The target was 7,8-dihydroneopterin aldolase from Bacillaceae: MDKIHVKGMKFYGYHGLYPEENKLGQRYIVHLTIETDLSKAGKTDHMDNSIDYGRIYEVTKEIVEGRARKLVEALAEDIASQLFHAFPTINGINVEIEKPEAPIPGQFDAVGVEIYRENPL

The starting binder was a 116-residue nanobody: EVKLVESGGGLVQPGGSLRLSCAASGSLSDLFRVGWYRQTPGKQRDLVADILSKGSTYYGDSVKGRFTISRDNTKNTVYLQMNSLKPEDTAVYYCYGTDFEGQPYWGQGTQVTVSS

This is the structural model for those sequences.
């Protein structure tokens, strides 16, 4: 399956179970891999036959910078769900969310989740 | 639960204008994304335009520069201003939205016909 990548989208959000996370916020890094057929767009050179990754960015931004979720798992589900609805031609989405500043004891580059979802529509 | 109801469809001559309205029965502020799709017989629904909760807009290439989407949270209504209409704009226009949990809502559709 052909893929669109939108890697390293950086946002500031207020998600988390701890009140400190909800009050102070932290940085989030989102990586998307979107599975879709790109052959028609490539053959026709017409944007209507592809998916605008600028719009993918804007949808993702409003989710991550919007209403706080308790779990990043839920945030990842929200991103996948809204993108499937915005772009019904997507076959599957891989969503990876990193929290490099998560307030847990230890030394690490980041913690996070990665999910894959097939289009339920 | 949100219910979406379209109005403003009809018959218009080429080059004319029409404004569609989509009234939300609940609070429009509960919706993440609201927009318009259109469908001609035998084809899939195509995205016409949408607007996100913070006002970011997006338009399909075939309508850029001719159509304008806007939202009025105080009236719980989303508008699609359609200018310079062409026969190829003839379709059933559906209001569509998702809440912040990803739950989709569809209107019943309103016919727009562009013909001499």
């Amino acid at each position: 399956m052909d893929k669109i990548h939108v890697k390293g989208m950086k946002f500031y959000g207020y998600h988390g179970l701890y009140p400190e996370e909800n009050k102070l916020g932290q940085r989030y890094i989102v990586h998307l891999t979107i599975e879709t057929d790109l052959s028609k767009a490539g053959k026709t050179d017409h944007m209507d036959n592809s998916i605008d990754y600028g719009r993918i960015y804007e949808v993702t931004k409003e989710i991550v910078e919007g209403r706080a979720r308790k779990l990043v798992e839920a945030l990842a589900e929200d991103i996948a769900s809204q993108l499937f609805h915005a772009f019904p031609t997507i076959n599957g989405i891989n969503v990876e969310i990193e929290k490099p500043e998560a307030p847990i004891p230890g030394q690490f580059d980041a913690v996070g989740v990665e999910i894959y979802r097939e289009n339920p529509l | 639960e949100v219910k979406l109801v379209e109005s403003g469809g009809g018959l218009v001559q080429p080059g004319g204008s029409l404004r569609l309205s989509c009234a939300a029965s609940g609070s429009l502020s509960d919706l993440f994304r609201v927009g318009w799709y259109r469908q001609t017989p035998g084809k899939q629904r195509d995205l016409v335009a949408d607007i996100l909760s913070k006002g970011s807009t997006y338009y399909g290439d075939s309508v850029k520069g001719r159509f304008t989407i806007s939202r009025d949270n105080t009236k719980n209504t989303v508008y699609l201003q359609m200018n310079s209409l062409k026969p190829e704009d003839t379709a059933v226009y559906y209001c569509y939205g998702t809440d912040f949990e990803g739950q989709p809502y569809w209107g019943q559709g309103t016919q727009v016909t562009v013909s001499s």

The site was largely helical, with target Val59 and Ile63 forming a hydrophobic patch among the polar Arg55, Glu58, Glu62, Gln82 and His85, and with loops contributing Asp48, Asp52 and Arg67. Numbering is sequential along each chain and follows no antibody scheme. Structures were predicted and effects computed by comparing the modelled interfaces; nothing was measured. Each candidate was made from, and compared with, the best design so far, called the reference.

The first candidate combined Leu52Asn and Ser53Gly in CDR2, and predicted binding was far weaker. In the reference, Leu52 lay against target Arg55, Glu58, Val59 and Glu62, while Ser53 hydrogen-bonded to that glutamate through both backbone and side chain. The candidate could not be placed reliably. Lost hydrophobic packing or a looser loop could have been responsible, but the two substitutions were not separated.

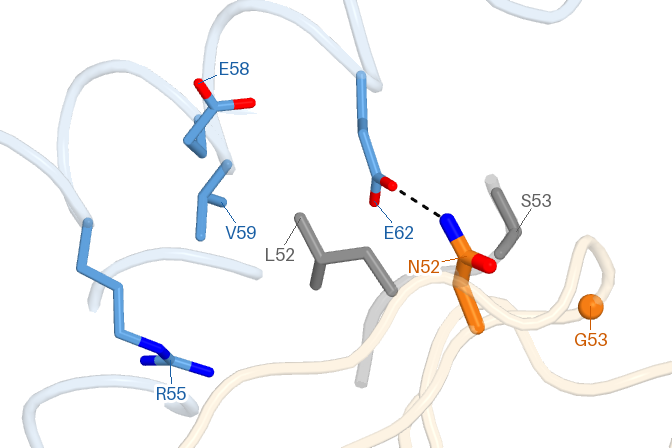
Leu52Asn and Ser53Gly, with old side chains in gray, new ones in orange, and target Arg55, Glu58, Val59 and Glu62 in blue. Each close-up shows one of several predicted models, with close polar atoms joined by dashes; the discussion ignores those that don't recur across predictions.

Due to Tyr58Ile, also in CDR2, the modelled interaction was severely undermined. The tyrosine had rested against target Asp52 and Arg55, and no convincing complex emerged without it. An aromatic ring offers an arginine a broad, flat face, which a short, branched isoleucine probably could not supply.

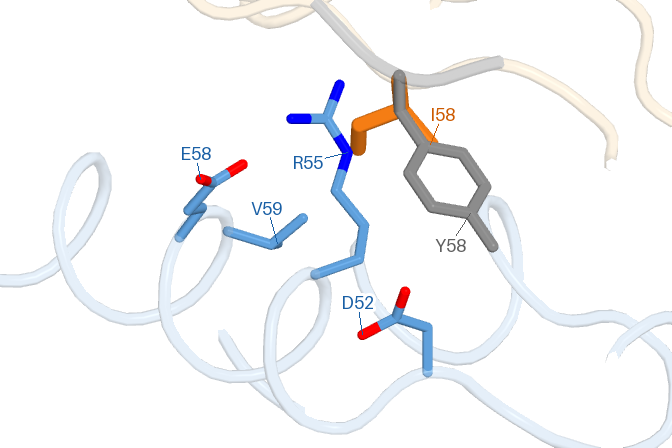
Tyr58Ile laid onto the reference pose, with target Asp52, Arg55, Glu58 and Val59.

As far as predicted binding went, pairing Thr57Ile in CDR2 with Thr98Arg in CDR3 was highly detrimental. Thr57 had only grazed target Arg55, whereas Thr98 had hydrogen-bonded to target Gln82 and leaned on target His85. That made the long, charged arginine the likelier culprit, although the pair gave no dependable structure and neither change was tried alone.

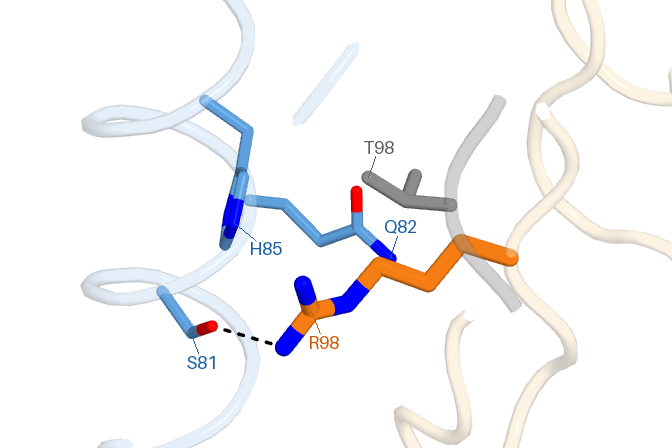
Thr98Arg beside target Ser81, Gln82 and His85.

Per the model, Leu52Tyr probably lowered affinity a great deal. The leucine's fit against target Val59 and the surrounding charged side chains gave way to an uncertain placement. Tyrosine retains plenty of nonpolar surface, so the trouble may have been its bulk and rigid shape.

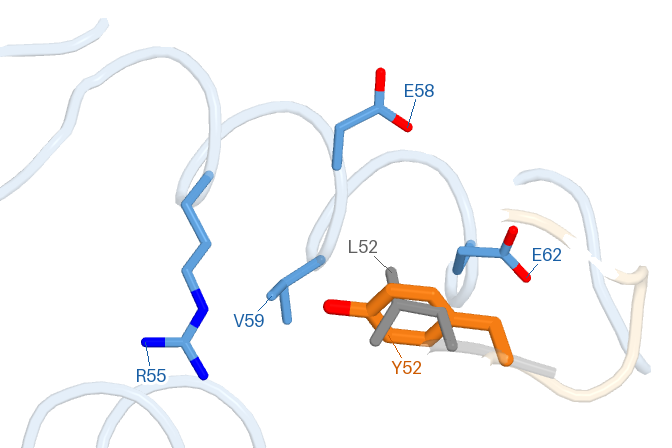
Leu52Tyr among target Arg55, Glu58, Val59 and Glu62.

Binding after Phe32Tyr, in CDR1, was predicted to be much weaker. Phe32 had nestled against target Val59, Glu62, Ile63 and Gln82, and one added hydroxyl left the binder without a well-defined position. Presumably the hydrophobic patch had no room for that group, or no partner to replace the water it would shed.

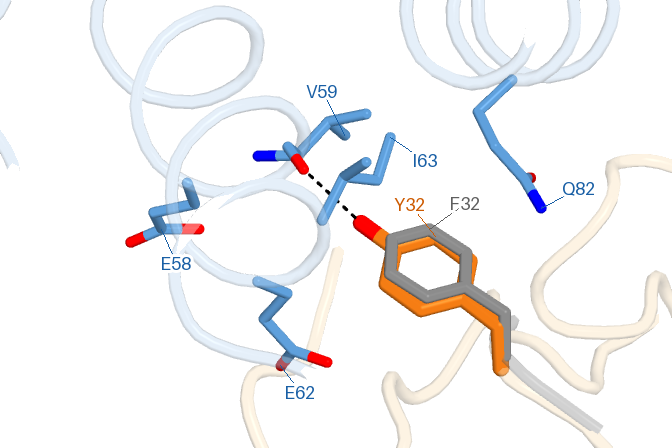
Phe32Tyr with target Glu58, Val59, Glu62, Ile63 and Gln82.

With Ser53Ile in CDR2, the computed interaction was reinforced, and this candidate became the reference. Position 53 lost its side-chain hydrogen bond to target Glu62 but kept the backbone one, and binder Ser56 gained a backbone bond to the same glutamate. The serine hydroxyl was evidently dispensable. A beta-branched residue restricts the main chain, and may have helped the loop present its backbone to the carboxylate.

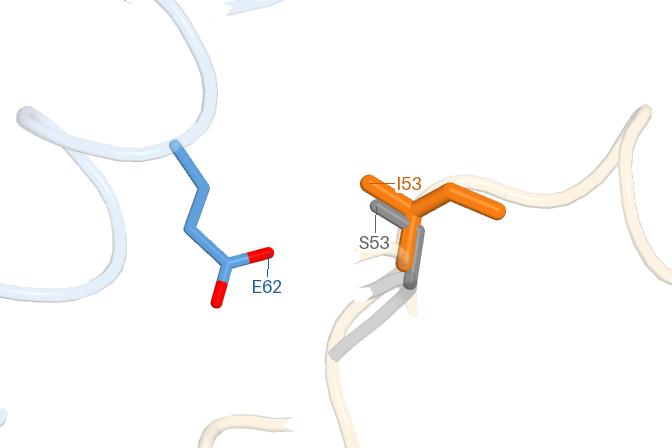
Ser53Ile next to target Glu62.

For expected binding to the target, Leu52Thr was strongly detrimental. Leucine had covered target Arg55, Val59 and Glu62 in the new reference, and the threonine version could not be positioned with confidence. Being shorter and more polar, threonine probably failed to fill that space. Together with the tyrosine result, this suggested a need for both the right size and a nonpolar surface.

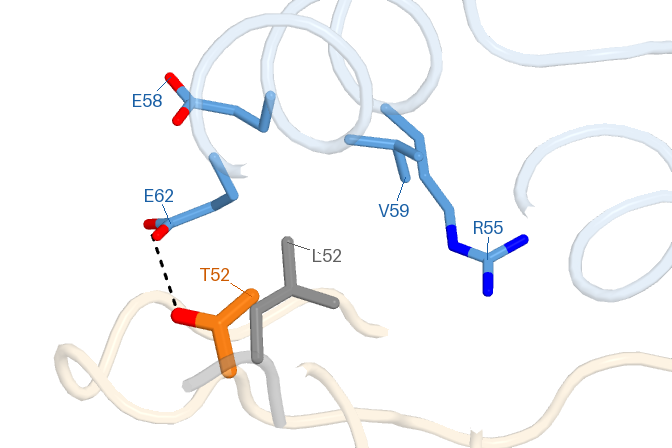
Leu52Thr with target Arg55, Glu58, Val59 and Glu62.

The model indicated that Lys54His, in CDR2, probably cut affinity sharply. Lys54 had lain along target Glu62 and bonded to it through the backbone, while the candidate yielded no trustworthy arrangement. A flexible, positive side chain suits this acidic stretch, and a stiffer, mostly neutral histidine may have matched it poorly.

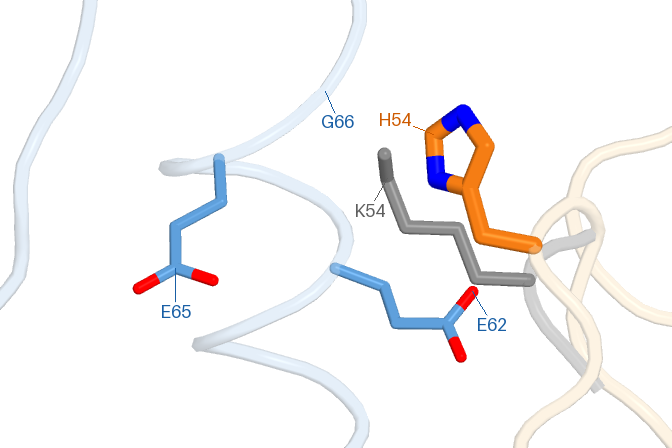
Lys54His near target Glu62, Glu65 and Gly66.

After Arg33Pro in CDR1, modelled binding was far weaker. The arginine had touched target Ala86, a modest contact that hardly explained why the complex became uncertain. Proline removes a backbone amide hydrogen and constrains the chain, so it may have disturbed the nanobody's own structure beside Phe32.

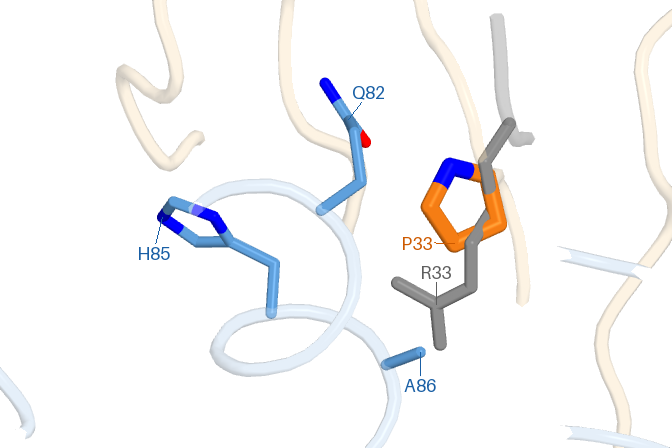
Arg33Pro with target Gln82, His85 and Ala86.

Owing to Phe100Met in CDR3, the predicted interaction was strengthened, and the substitution joined Ile53 in the reference. Both side chains rested against target Arg67, so the contacts did not account for the gain. The more flexible methionine may simply have settled more easily against this target loop.

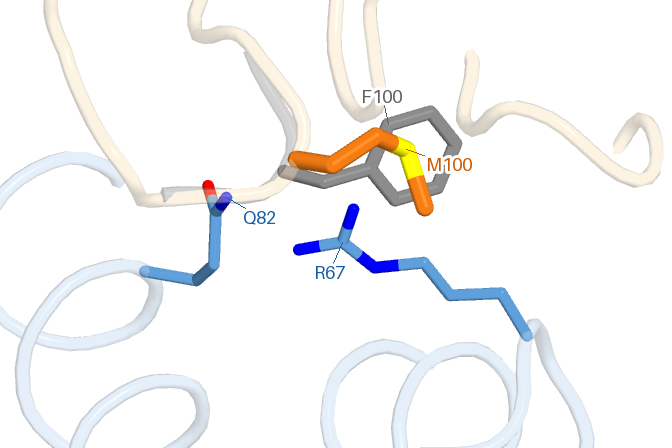
Phe100Met beside target Arg67 and Gln82.

In terms of computed binding, Phe32Gly together with Gly102Ser in CDR3 was very harmful. The first removed the ring covering target Val59 and Ile63, and the second altered a residue whose backbone bonded to target His85. No reliable complex resulted. Stripping the hydrophobic patch of its partner seemed the likelier cause, though the serine's share remained unknown.

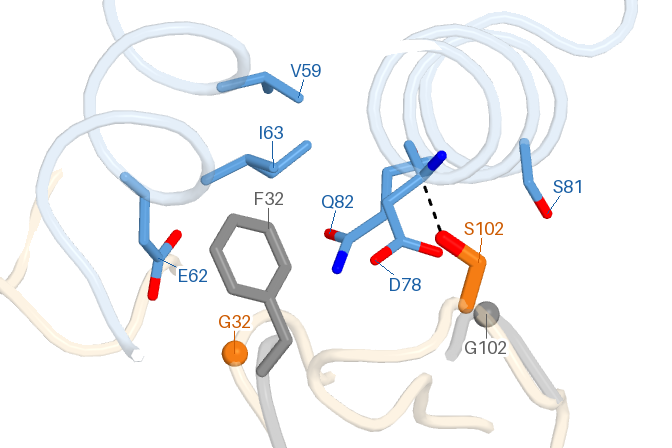
Phe32Gly and Gly102Ser with target Val59, Glu62, Ile63, Asp78, Ser81 and Gln82.

According to the model, Met100Pro probably left affinity about the same, so the reference kept methionine. Packing against target Arg67 was exchanged for a backbone hydrogen bond to target Gln82, and binder Glu101 gained a backbone bond to target Ser81. The gains and the loss apparently balanced.

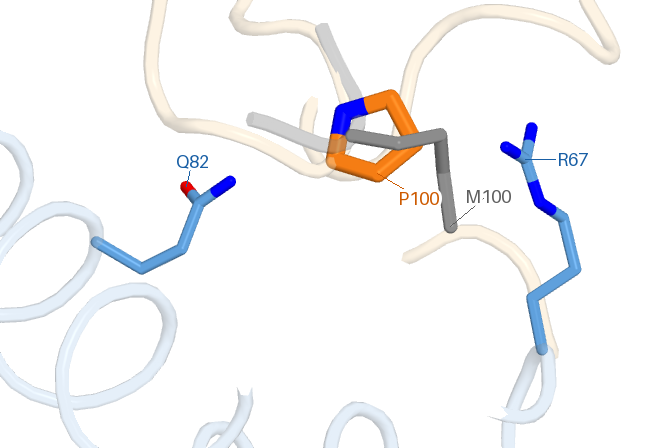
Met100Pro beside target Arg67 and Gln82.

Binding after Asp99Tyr, in CDR3, was computed to be weaker. The backbone bond from position 99 to target Gln82 survived, and new packing appeared between binder Leu52 and target Glu58, and between binder Met100 and target Ile63 and Asp78. However, binder Tyr96 lost its hydrogen bond to target His85, and binder Thr98 lost its hold on target Gln82 and His85. The loop seemed to have shifted, with the extra packing failing to repay those losses.

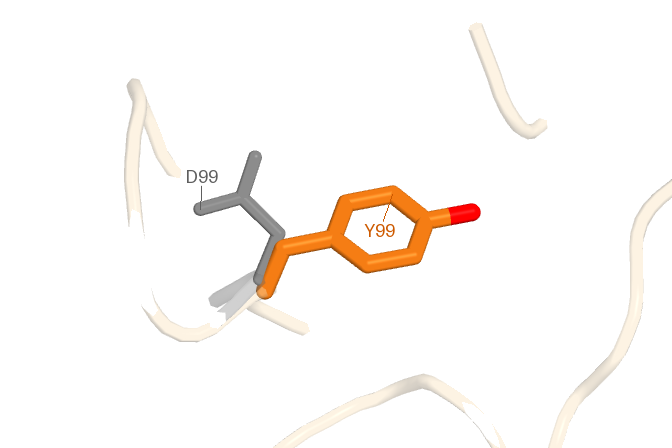
Asp99Tyr, with no target residue close enough to be drawn.

As a result of Phe32Val, the predicted interaction was badly undermined. Valine reached only target Glu62, abandoning Val59, Ile63 and Gln82. Binder Ile53 and Ser56 also lost their backbone bonds to target Glu62, and binder Tyr96 its bond to target His85. New contacts, including a bond from binder Arg33 to that histidine's backbone, did not compensate. The ring therefore appeared to help seat CDR2 as well as cover the patch.

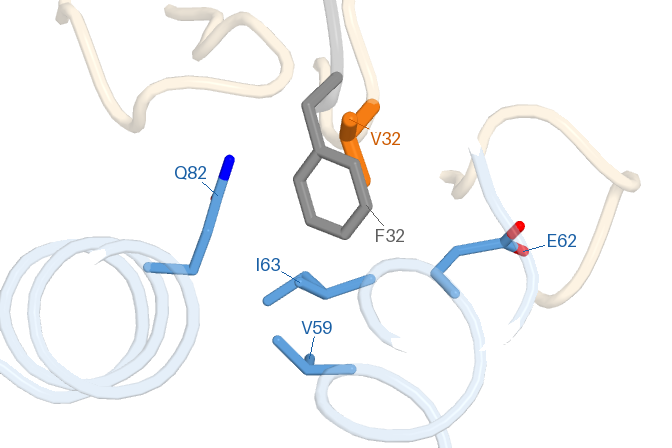
Phe32Val facing target Val59, Glu62, Ile63 and Gln82.

Phe32Tyr came up again, now alongside Ile53 and Met100, and for modelled binding it was highly detrimental. The phenylalanine's packing over target Val59 and Ile63 once more gave way to an ill-defined complex. The changes elsewhere had evidently not made the hydroxyl acceptable.

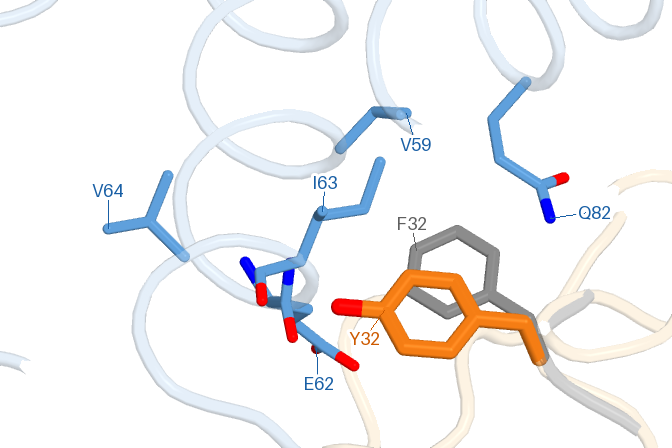
Phe32Tyr laid onto the reference pose, with target Val59, Glu62, Ile63, Val64 and Gln82.

Per the model, the CDR3 pair Gly102Ala and Pro104Glu probably boosted affinity, and both entered the reference. Ala102 kept the backbone bond to target His85 and added packing against target Ser81. Glu104 lay against the histidine, as proline had, and also hydrogen-bonded to it, while binder Tyr96 gave up its own bond there. Binder Leu52 regained contact with target Glu58. Either the added methyl or the carboxylate could have helped, so the credit belonged to the pair.

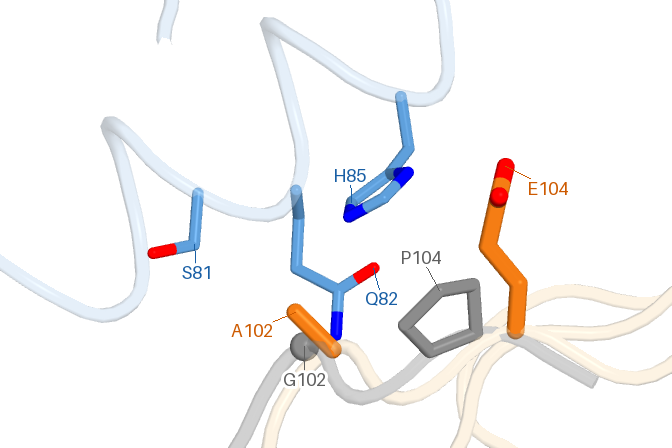
Gly102Ala and Pro104Glu with target Ser81, Gln82 and His85.

Expected binding after Phe32Val with Thr57Asn was far weaker. This time valine reached target Glu62, Ile63 and Gln82 but still missed Val59, while position 57 stayed at the fringe of target Arg55. Despite some new contacts, binder Lys54 and Ser56 lost hydrogen bonds to target Glu65 and Glu62 respectively, and binder Tyr58 left target Asp52. Valine had been very damaging alone, so it probably explained much of this result.

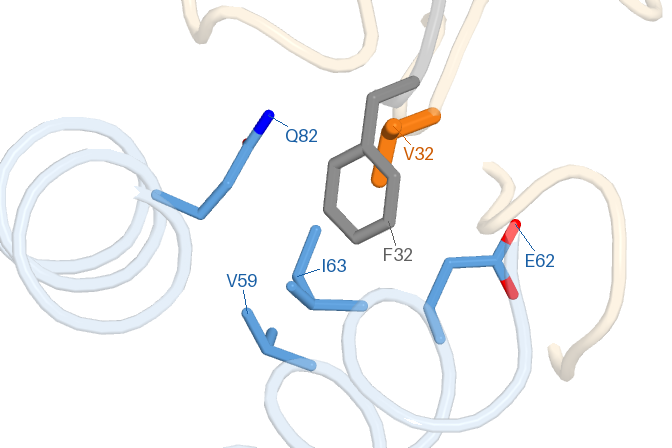
Phe32Val with target Val59, Glu62, Ile63 and Gln82.

Due to Ile51Gln in CDR2 and Glu104Met in CDR3, the computed interaction was undermined. Position 51 only brushed target Arg55 before and after. Met104 still lay against target His85 but no longer hydrogen-bonded to it. That loss was a plausible cause, although a polar glutamine at 51 might also have unsettled the nanobody's own packing.

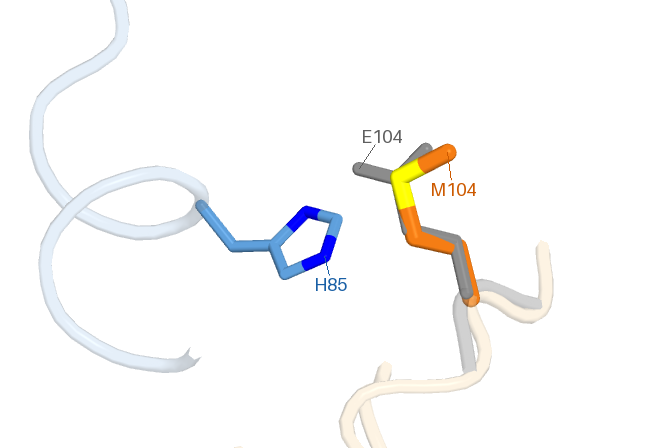
Glu104Met next to target His85.

As for predicted binding, Phe32Leu was severely detrimental. Leucine kept contact with target Glu62, Ile63 and Gln82 but not Val59, and the backbone bonds from binder Ser56 to target Glu62 and from binder Met100 to target Arg67 disappeared. Hydrophobicity alone was apparently insufficient without the reach and flat shape of the phenyl ring.

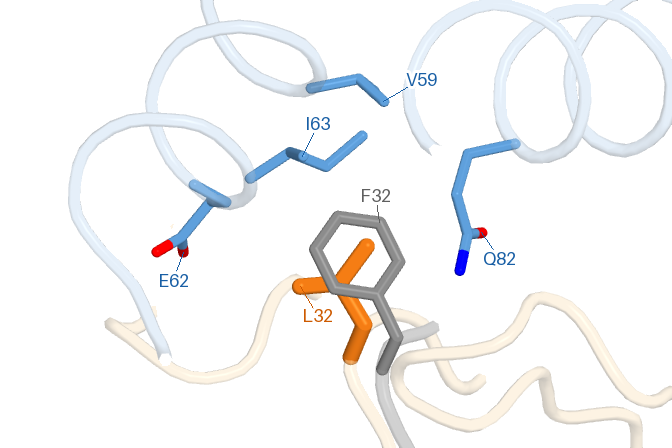
Phe32Leu facing target Val59, Glu62, Ile63 and Gln82.

The best design overall carried Ser53Ile, Phe100Met, Gly102Ala and Pro104Glu, had a confidently modelled interface, and was predicted to bind far better than the start: EVKLVESGGGLVQPGGSLRLSCAASGSLSDLFRVGWYRQTPGKQRDLVADILIKGSTYYGDSVKGRFTISRDNTKNTVYLQMNSLKPEDTAVYYCYGTDMEAQEYWGQGTQVTVSS

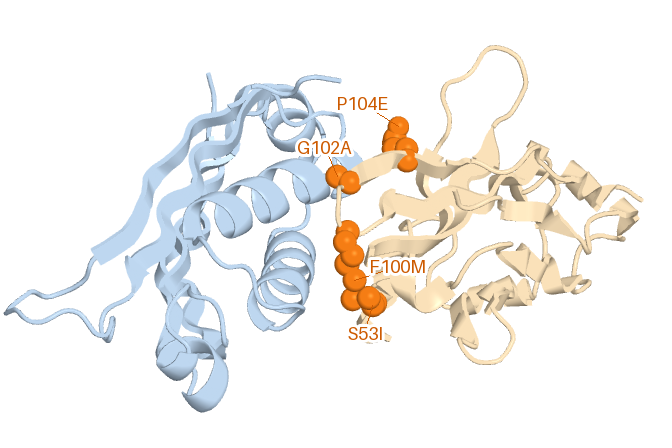
The whole final complex, with the target in pale blue, the binder in pale orange and the side chains that differ from the start as orange spheres.

Taken together, the predictions favored a binder with phenylalanine at 32, spanning target Val59 and Ile63, and leucine at 52, also against target Val59. In the rest of CDR2 they favored tyrosine at 58 against target Arg55, lysine at 54 beside the acidic stretch, and isoleucine at 53, with the backbones of binder residues 53, 54 and 56 all bonding to target Glu62.

In CDR3 they favored keeping Thr98 and Asp99 at target Gln82, methionine at 100 against target Arg67 (proline did about as well), and the combination of a small Ala102 and a hydrogen-bonding Glu104 around target Ser81 and His85. They argued against shrinking or hydroxylating the binder's ring at 32, a bulkier or more polar residue at 52, proline at 33, histidine at 54, isoleucine at 58, and extra packing gained at the expense of hydrogen bonds to target Gln82 and His85.